The target is a phage ABA sandwich domain-containing protein from Comamonas.

Target sequence: MTDRELLEAAAKSMGFKDFSFTDMRGWGEARYGLSEGICADELDDYWNPLVDGNAALNLAVVHGMEVSFHHGLGQALAVVPGHSRGRGEYWQAGKPMEATRRAIVRAAAAIQQAKEAQ

Starting nanobody, numbered sequentially: QVQLVESGGGSVQPGESLRLSCQASGRPVSKFDMAWYRQAPGKQRELVARISRVGHTGYGDSAWGRFTISRDNTRNTVYLQMTSLNVEDTAVYYCNGRKDGTSSSEPPEEYWGRGTQVTVSS

Structure prediction before any mutation:
Amino acid sequence: MTDRELLEAAAKSMGFKDFSFTDMRGWGEARYGLSEGICADELDDYWNPLVDGNAALNLAVVHGMEVSFHHGLGQALAVVPGHSRGRGEYWQAGKPMEATRRAIVRAAAAIQQAKEAQ
Amino acid sequence: QVQLVESGGGSVQPGESLRLSCQASGRPVSKFDMAWYRQAPGKQRELVARISRVGHTGYGDSAWGRFTISRDNTRNTVYLQMTSLNVEDTAVYYCNGRKDGTSSSEPPEEYWGRGTQVTVSS
């Protein structure tokens, strides 16, 4: 899945309605810390848990995720209790925070994909 | 259906200011990313300014520092405040409303106004 597809699935898993993805990175100036993400009526700013740690943590909390770290493997794992598979990410180039956020987002997207398959 | 109607264009001298308005009908502007584009004779249409659904703004190089986009959801209107105008700002200015589709099957929506002429000459 692309990052946009992951964010859209994660947004659905949060129950955001009538949301859209916005990308302003192609303009000559970025005035805000985030320049892309999900916009919805429920939100006061861009929502992007791939790059925003507070958004990722909230996503994990809403789904009751168990997040664990396997330092010997360089892996962050996010598991939603009652689902058959967790989502793991190996940290590339020493970026464990990015891997953790990605594992959380992928786990939320998997919940949403499972709901839509039924 | 969404209709966008621009107003506030006109003729001014270099260094003067204008404020353009884009009145929307049919749906709230709060559901769209809104933008101003312009097209001068013999040139391609270019992006001037954009405001996202959440109010974050972006500007093209030609507008940066001189123009300000804003939105009033209660009046269903988008504005472009233009200052320090010069002859190269002469163009037809178009309002644009856009909502990207989703990967889950919602189609993209895009609407254009008919434009308003801005002329800067001494």

All structures and outcomes here are computed predictions, and no binding has been measured.

## Candidate 1

Is R50Y/S103N worth synthesizing for tighter binding?

No, it is predicted to bind worse than the template, the running best design, which for now is the starting nanobody. CDR2 trades a positive charge for an aromatic ring, and CDR3 gains an amide. Neither design docks convincingly, so contacts cannot explain the result.

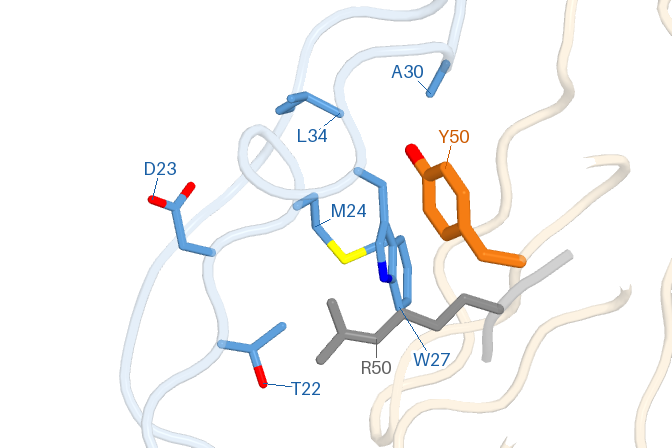
R50Y near target D23, M24 and W27, with the old side chain gray, the new one orange and target residues blue. Here and below, any dashes link polar atoms that lie close in one sampled model; only those that persist from model to model count as bonds in the text.

## Candidate 2

In the model, does S52K/S104Y tighten or loosen the complex?

It loosens the modelled complex. Small serines in CDR2 and CDR3 give way to much larger residues, but placement is too uncertain to tell whether bulk is the problem.

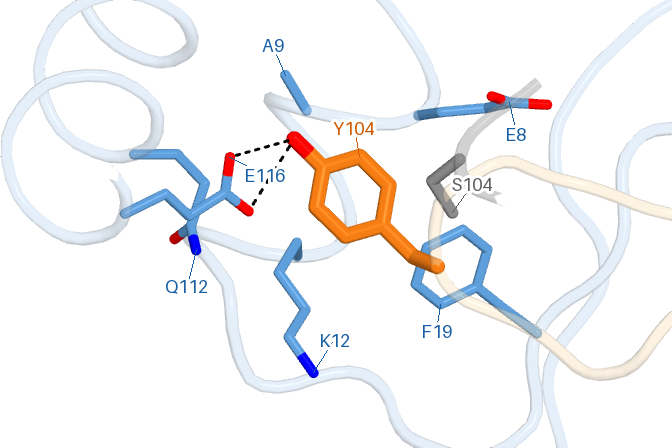
S104Y near target E8, K12 and F19, with the old binder laid onto the new pose.

## Candidate 3

Suppose someone swaps in H56I/T57I. Is that an upgrade?

No, a predicted downgrade. Two polar CDR2 neighbors become hydrophobic, and the binder still has no dependable position on the target.

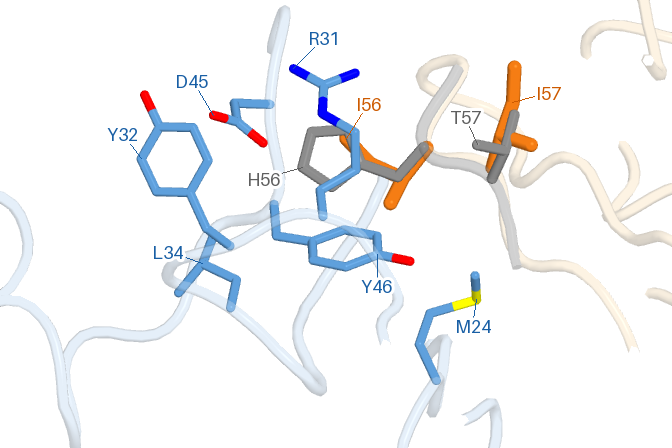
H56I/T57I near target Y32, L34, D45 and Y46.

## Candidate 4

Is R50Y alone worth making?

No, it is expected to bind worse. This CDR2 mutation is therefore unfavorable even without S103N, though the uncertain docking hides the reason.

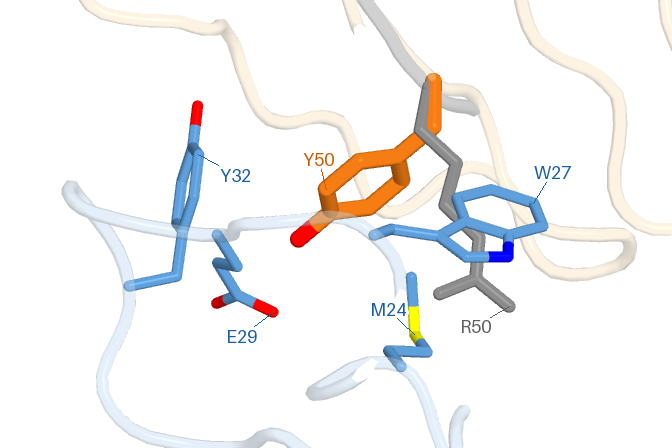
R50Y near target M24, W27 and E29, with the old binder laid onto the new pose.

## Candidate 5

Does H56F/S104D tighten or loosen the modelled complex?

It loosens it. With a nonpolar ring in CDR2 and an added acid in CDR3, the binding mode remains unresolved, and neither mutation can be singled out.

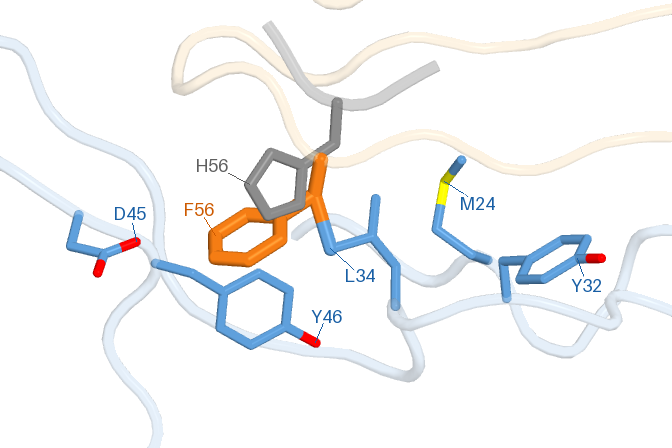
H56F near target Y32, D45 and Y46.

## Candidate 6

Would swapping in D33R/V54I be an upgrade?

No, the prediction is a downgrade. A charge reverses in CDR1 and a hydrophobic CDR2 side chain grows, again without trustworthy contacts to interpret. The starting nanobody remains the template.

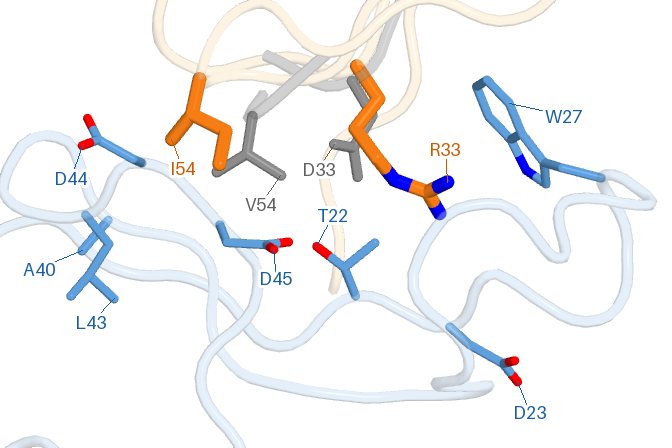
D33R/V54I near target T22, W27 and D45.

## Candidate 7

Is S52A/T57P worth synthesizing?

Yes, predicted binding improves greatly, and this becomes the template. The binder now has a defined position, with CDR2 residues A52 against target M24 and P57 against target Y32. Removing hydroxyls plausibly suits these hydrophobic partners, and proline may stiffen the loop. The two mutations share the credit.

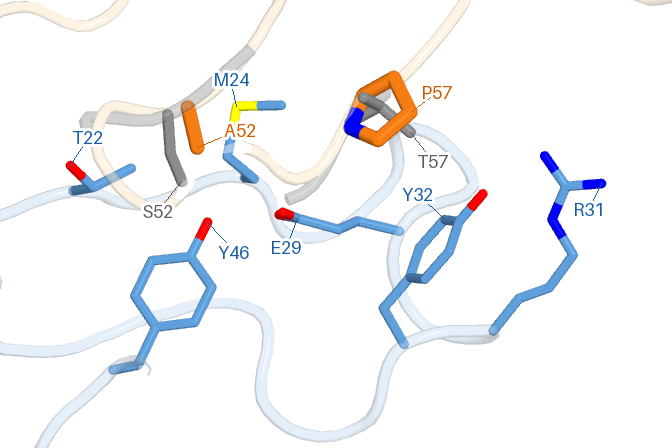
S52A/T57P near target M24, Y32 and Y46.

## Candidate 8

What does D100N do to the modelled complex?

It tightens it, and the mutation is carried forward. In CDR3, D100 forms a salt bridge with target R4 and pairs backbone to backbone with target F21. N100 instead rests against R4 and still hydrogen-bonds to the F21 backbone.

Binder S104 gains a hydrogen bond to target E5, while binder K99 leaves target S20. These shifts do not clearly explain the gain, but the salt bridge appears dispensable.

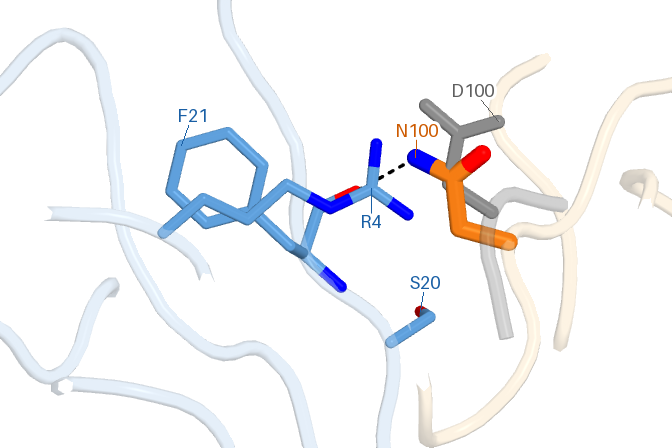
D100N near target R4, S20 and F21.

## Candidate 9

Suppose G58K goes in. Is that an upgrade?

No, a large predicted downgrade. G58 in CDR2 only grazes target M24 and W27, yet with lysine the binder can no longer be placed reliably. There may be no room for a long side chain, or the loop may need glycine's backbone freedom.

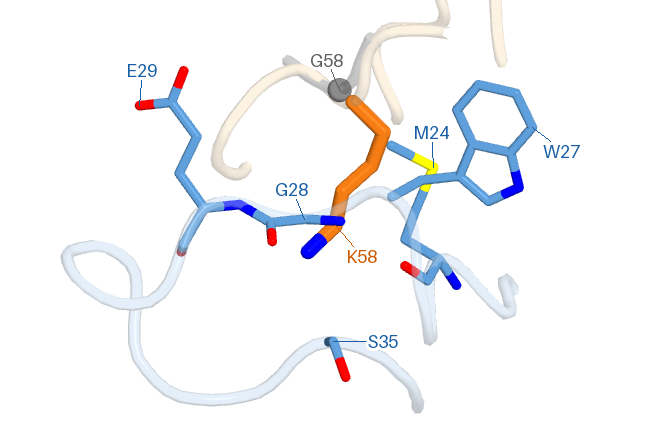
G58K near target M24, W27 and E29, with the variant laid onto the earlier design's pose.

## Candidate 10

Is R50G/K99R/T102D worth making?

Yes, it is expected to bind better and becomes the template. In CDR2, R50 hydrogen-bonds to the target D23 backbone and leans on target M24, whereas G50 just brushes target W27.

In CDR3, R99 keeps lysine's salt bridge to target D18, and its broader tip offers more hydrogen-bond donors; it also bonds to the target F19 backbone and touches target S20. D102 keeps threonine's contact with F19 and adds a salt bridge to target helix residue K12, despite the like-charged target E8 nearby.

Elsewhere, binder A52 reaches target Y46, binder R53 bonds to the target C39 backbone, and binder D61 pairs with target R31. Binder H56 and P57 leave target Y32, and binder N100 loses a hydrogen bond to target F21. No single mutation can claim the gain.

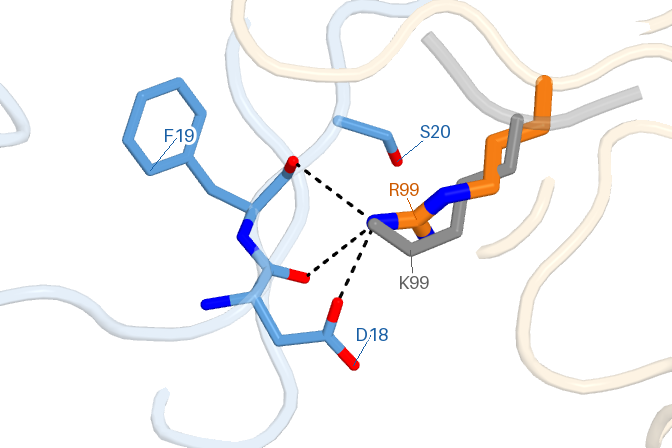
K99R near target D18, F19 and S20.

## Candidate 11

In the model, does A35G/A52K/N100K tighten or loosen the complex?

It loosens it sharply, leaving no credible docking. A35 in CDR1 loses the methyl that meets target W27. Lysine replaces both the small CDR2 alanine against target M24 and Y46 and the CDR3 asparagine beside positive target R4. Lost packing, crowding and repulsion could all contribute.

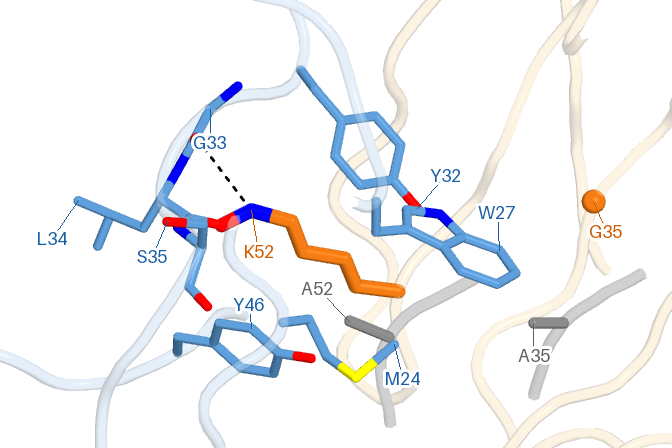
A35G/A52K near target M24, W27 and Y46.

## Candidate 12

Would R98V/D102N be an upgrade?

No, a steep predicted downgrade. In CDR3, R98 skims target W27, while valine finds no lasting partner. N102 still touches target K12 and F19 but cannot form the salt bridge. Binder S103 and S104 also lose their hydrogen bonds to target E8 and K12.

New contacts from binder N100 to target F21 and from S104 to target R4 do not compensate. A weaker hold on the helix is a plausible cause, though R98V may matter too.

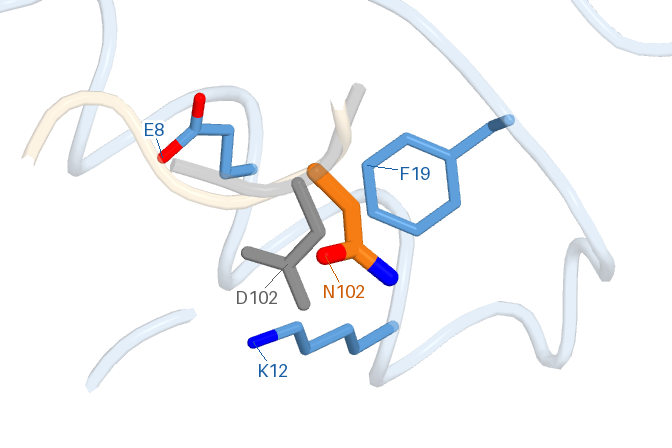
D102N near target E8, K12 and F19.

## Candidate 13

Is D33E/P57A/N100H worth synthesizing?

No, predicted binding is far worse, and the binder's position becomes uncertain. In the template, D33 in CDR1 hydrogen-bonds to target T22 and lies against target W27, a fit that longer glutamate may spoil. But CDR2 also loses its rigid proline near target L34, and CDR3 gains a ring beside target R4, so the cause is unclear.

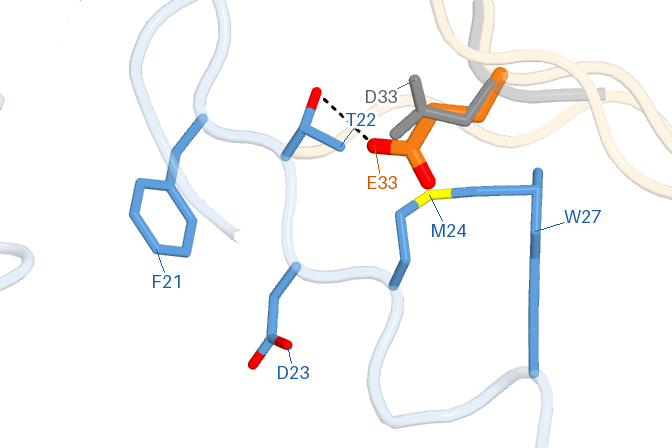
D33E near target T22, M24 and W27.

## Candidate 14

Does D102E tighten or loosen the modelled complex?

It loosens it. This CDR3 residue keeps its charge and its contact with target F19, and moves clear of target E8. However, it gives up the salt bridge to target K12 for a hydrogen bond to the target D18 backbone.

Neighboring CDR3 hydrogen bonds reshuffle, and binder A52 loses target M24. Aspartate's shorter reach seems to place the charge better.

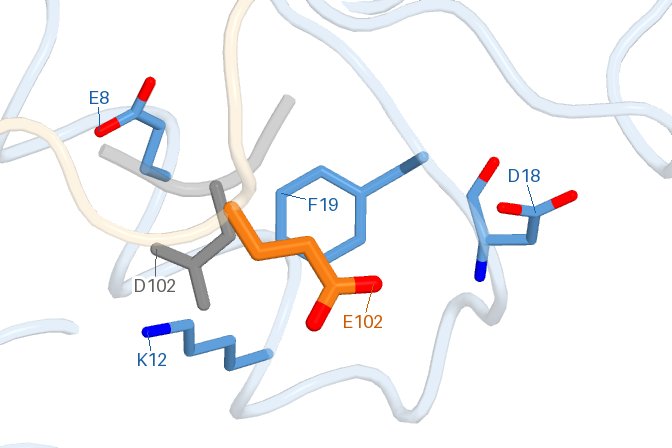
D102E near target E8, K12, D18 and F19.

## Candidate 15

Suppose someone swaps in D33A/V54A/R99G. Is that an upgrade?

No, a large predicted downgrade, with no settled docking. The mutations remove the CDR1 group that bonds to target T22, trim the CDR2 valine against target C39, D45 and Y46, and delete the CDR3 salt bridge to target D18. Weakening all three loops at once is probably too much.

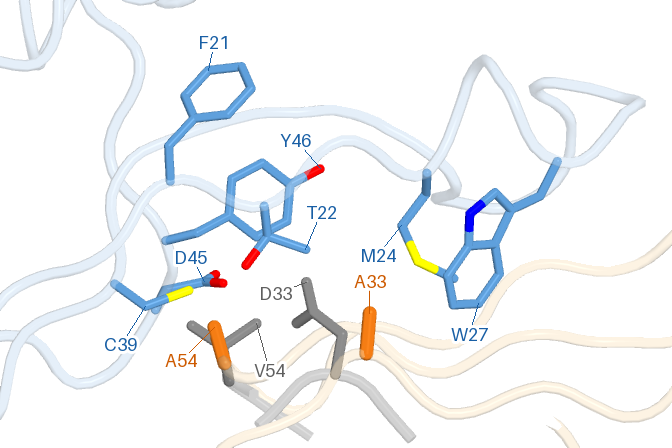
D33A/V54A near target T22, W27, C39 and Y46.

## Candidate 16

Is Y59L/S103G/S104K worth making?

No, it is expected to bind far worse. L59 in CDR2 sits against target Y32, which tyrosine only grazes. In CDR3, however, G103 loses serine's hydrogen bonds to target E8. K104 replaces a hydrogen bond to target K12 with a like charge beside it, although it pairs with target E116.

Binder R99 and N100 also lose their template bonds to the backbone of target F19 and F21, though N100 forms a different one. The small serines probably suit this charged helix better, but neither is tested alone.

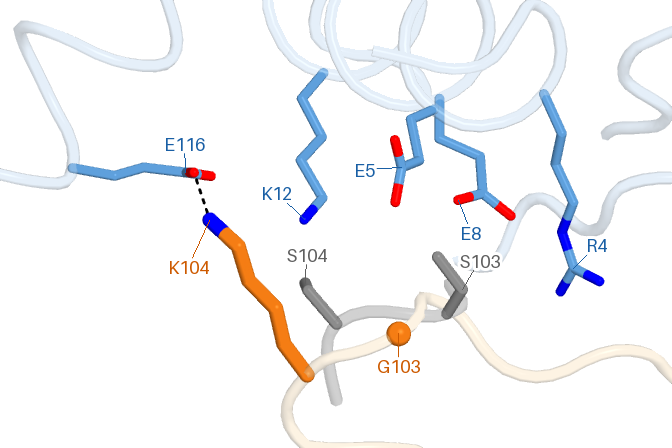
S103G/S104K near target E8, K12 and E116.

## Candidate 17

What does H56F alone do to the modelled complex?

It leaves it about the same, and the template stays. H56 in CDR2 hydrogen-bonds to target D45 and rests on target Y46, while phenylalanine lies against both without the bond. Ring contact appears sufficient here.

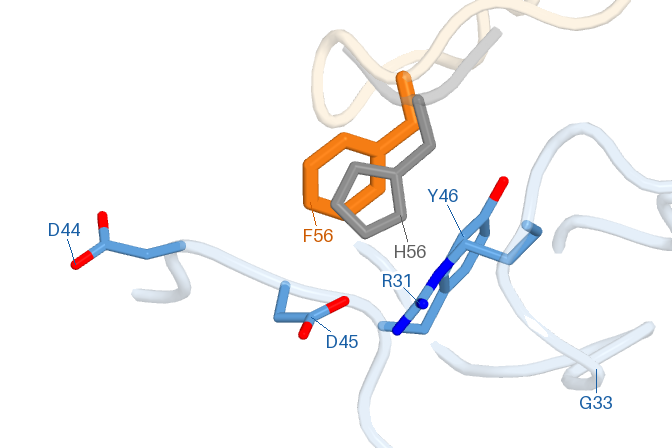
H56F near target D45 and Y46.

## Candidate 18

Would V54W be an upgrade?

No, a severe predicted downgrade. V54 in CDR2 nestles against target C39, D45 and Y46, and with tryptophan the binder has no reliable placement. The site probably cannot hold so large a ring.

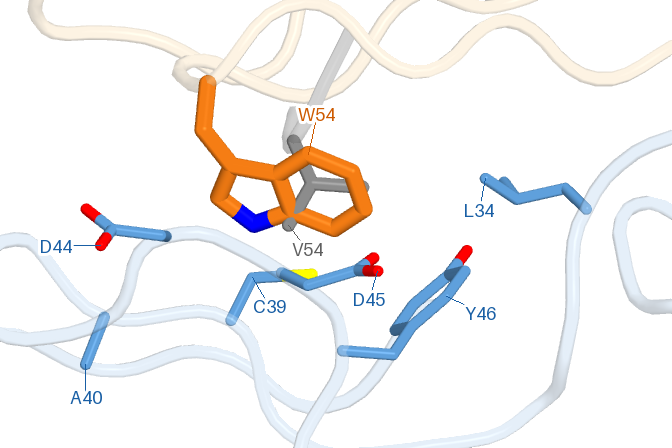
V54W near target C39, D45 and Y46.

## Candidate 19

Is R53T/G58L/S103H worth synthesizing?

No, predicted binding is much worse, and the docking becomes doubtful. R53 in CDR2 forms a salt bridge with target D41 and hydrogen-bonds to target S20 and the backbones of target D18 and C39, a network threonine is too short to span. Leucine also replaces the CDR2 glycine near target L34, and histidine replaces the CDR3 serine bonded to target E8. Any of these could be responsible.

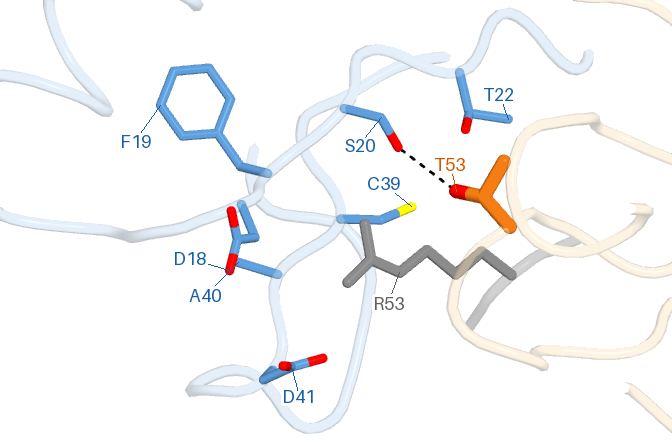
R53T near target D18, S20, C39 and D41.

## What does this target want from a binder?

The best design overall is candidate 10, carrying R50G/S52A/T57P/K99R/D100N/T102D. It is predicted to bind far better than the start, with moderate confidence in its interface.

Final sequence: QVQLVESGGGSVQPGESLRLSCQASGRPVSKFDMAWYRQAPGKQRELVAGIARVGHPGYGDSAWGRFTISRDNTRNTVYLQMTSLNVEDTAVYYCNGRRNGDSSSEPPEEYWGRGTQVTVSS

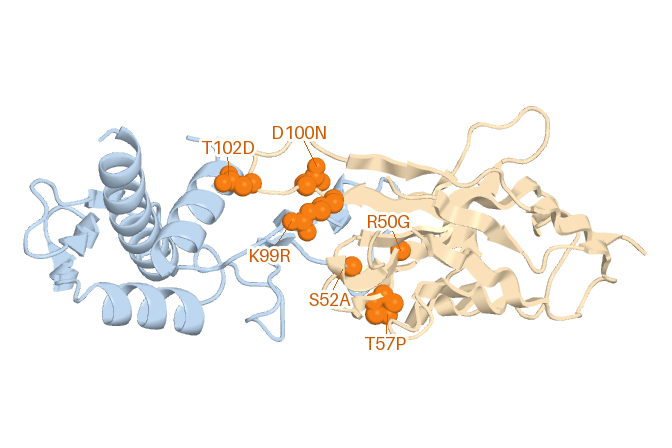
The final complex, with the target pale blue, the binder pale orange and side chains that differ from the start as orange spheres.

The predictions favor long, positive side chains facing target D18 and D41, supplied by binder K31, R53 and R99. The arginines also hydrogen-bond to the target backbone.

Around target M24, W27 and Y46, they favor compact hydrophobic residues: binder A35, A52 and V54, with framework L47. Binder D33 bonds to target T22, framework D61 pairs with target R31, and binder position 56 accepts histidine or phenylalanine. G50 and P57 belong to improved candidates, though their individual roles are unproven.

Along the target helix bearing R4, E8 and K12, the model favors short residues in CDR3: neutral N100, G101, acidic D102, and serines at 103 and 104.

The clearest things to avoid, each predicted to hurt as a single mutation, are tryptophan at binder position 54, lysine at 58, glutamate at 102 and, in the starting design, tyrosine at 50. Combined mutations also suggest caution about lysine at 52 and about changing D33, R53 or the CDR3 serines.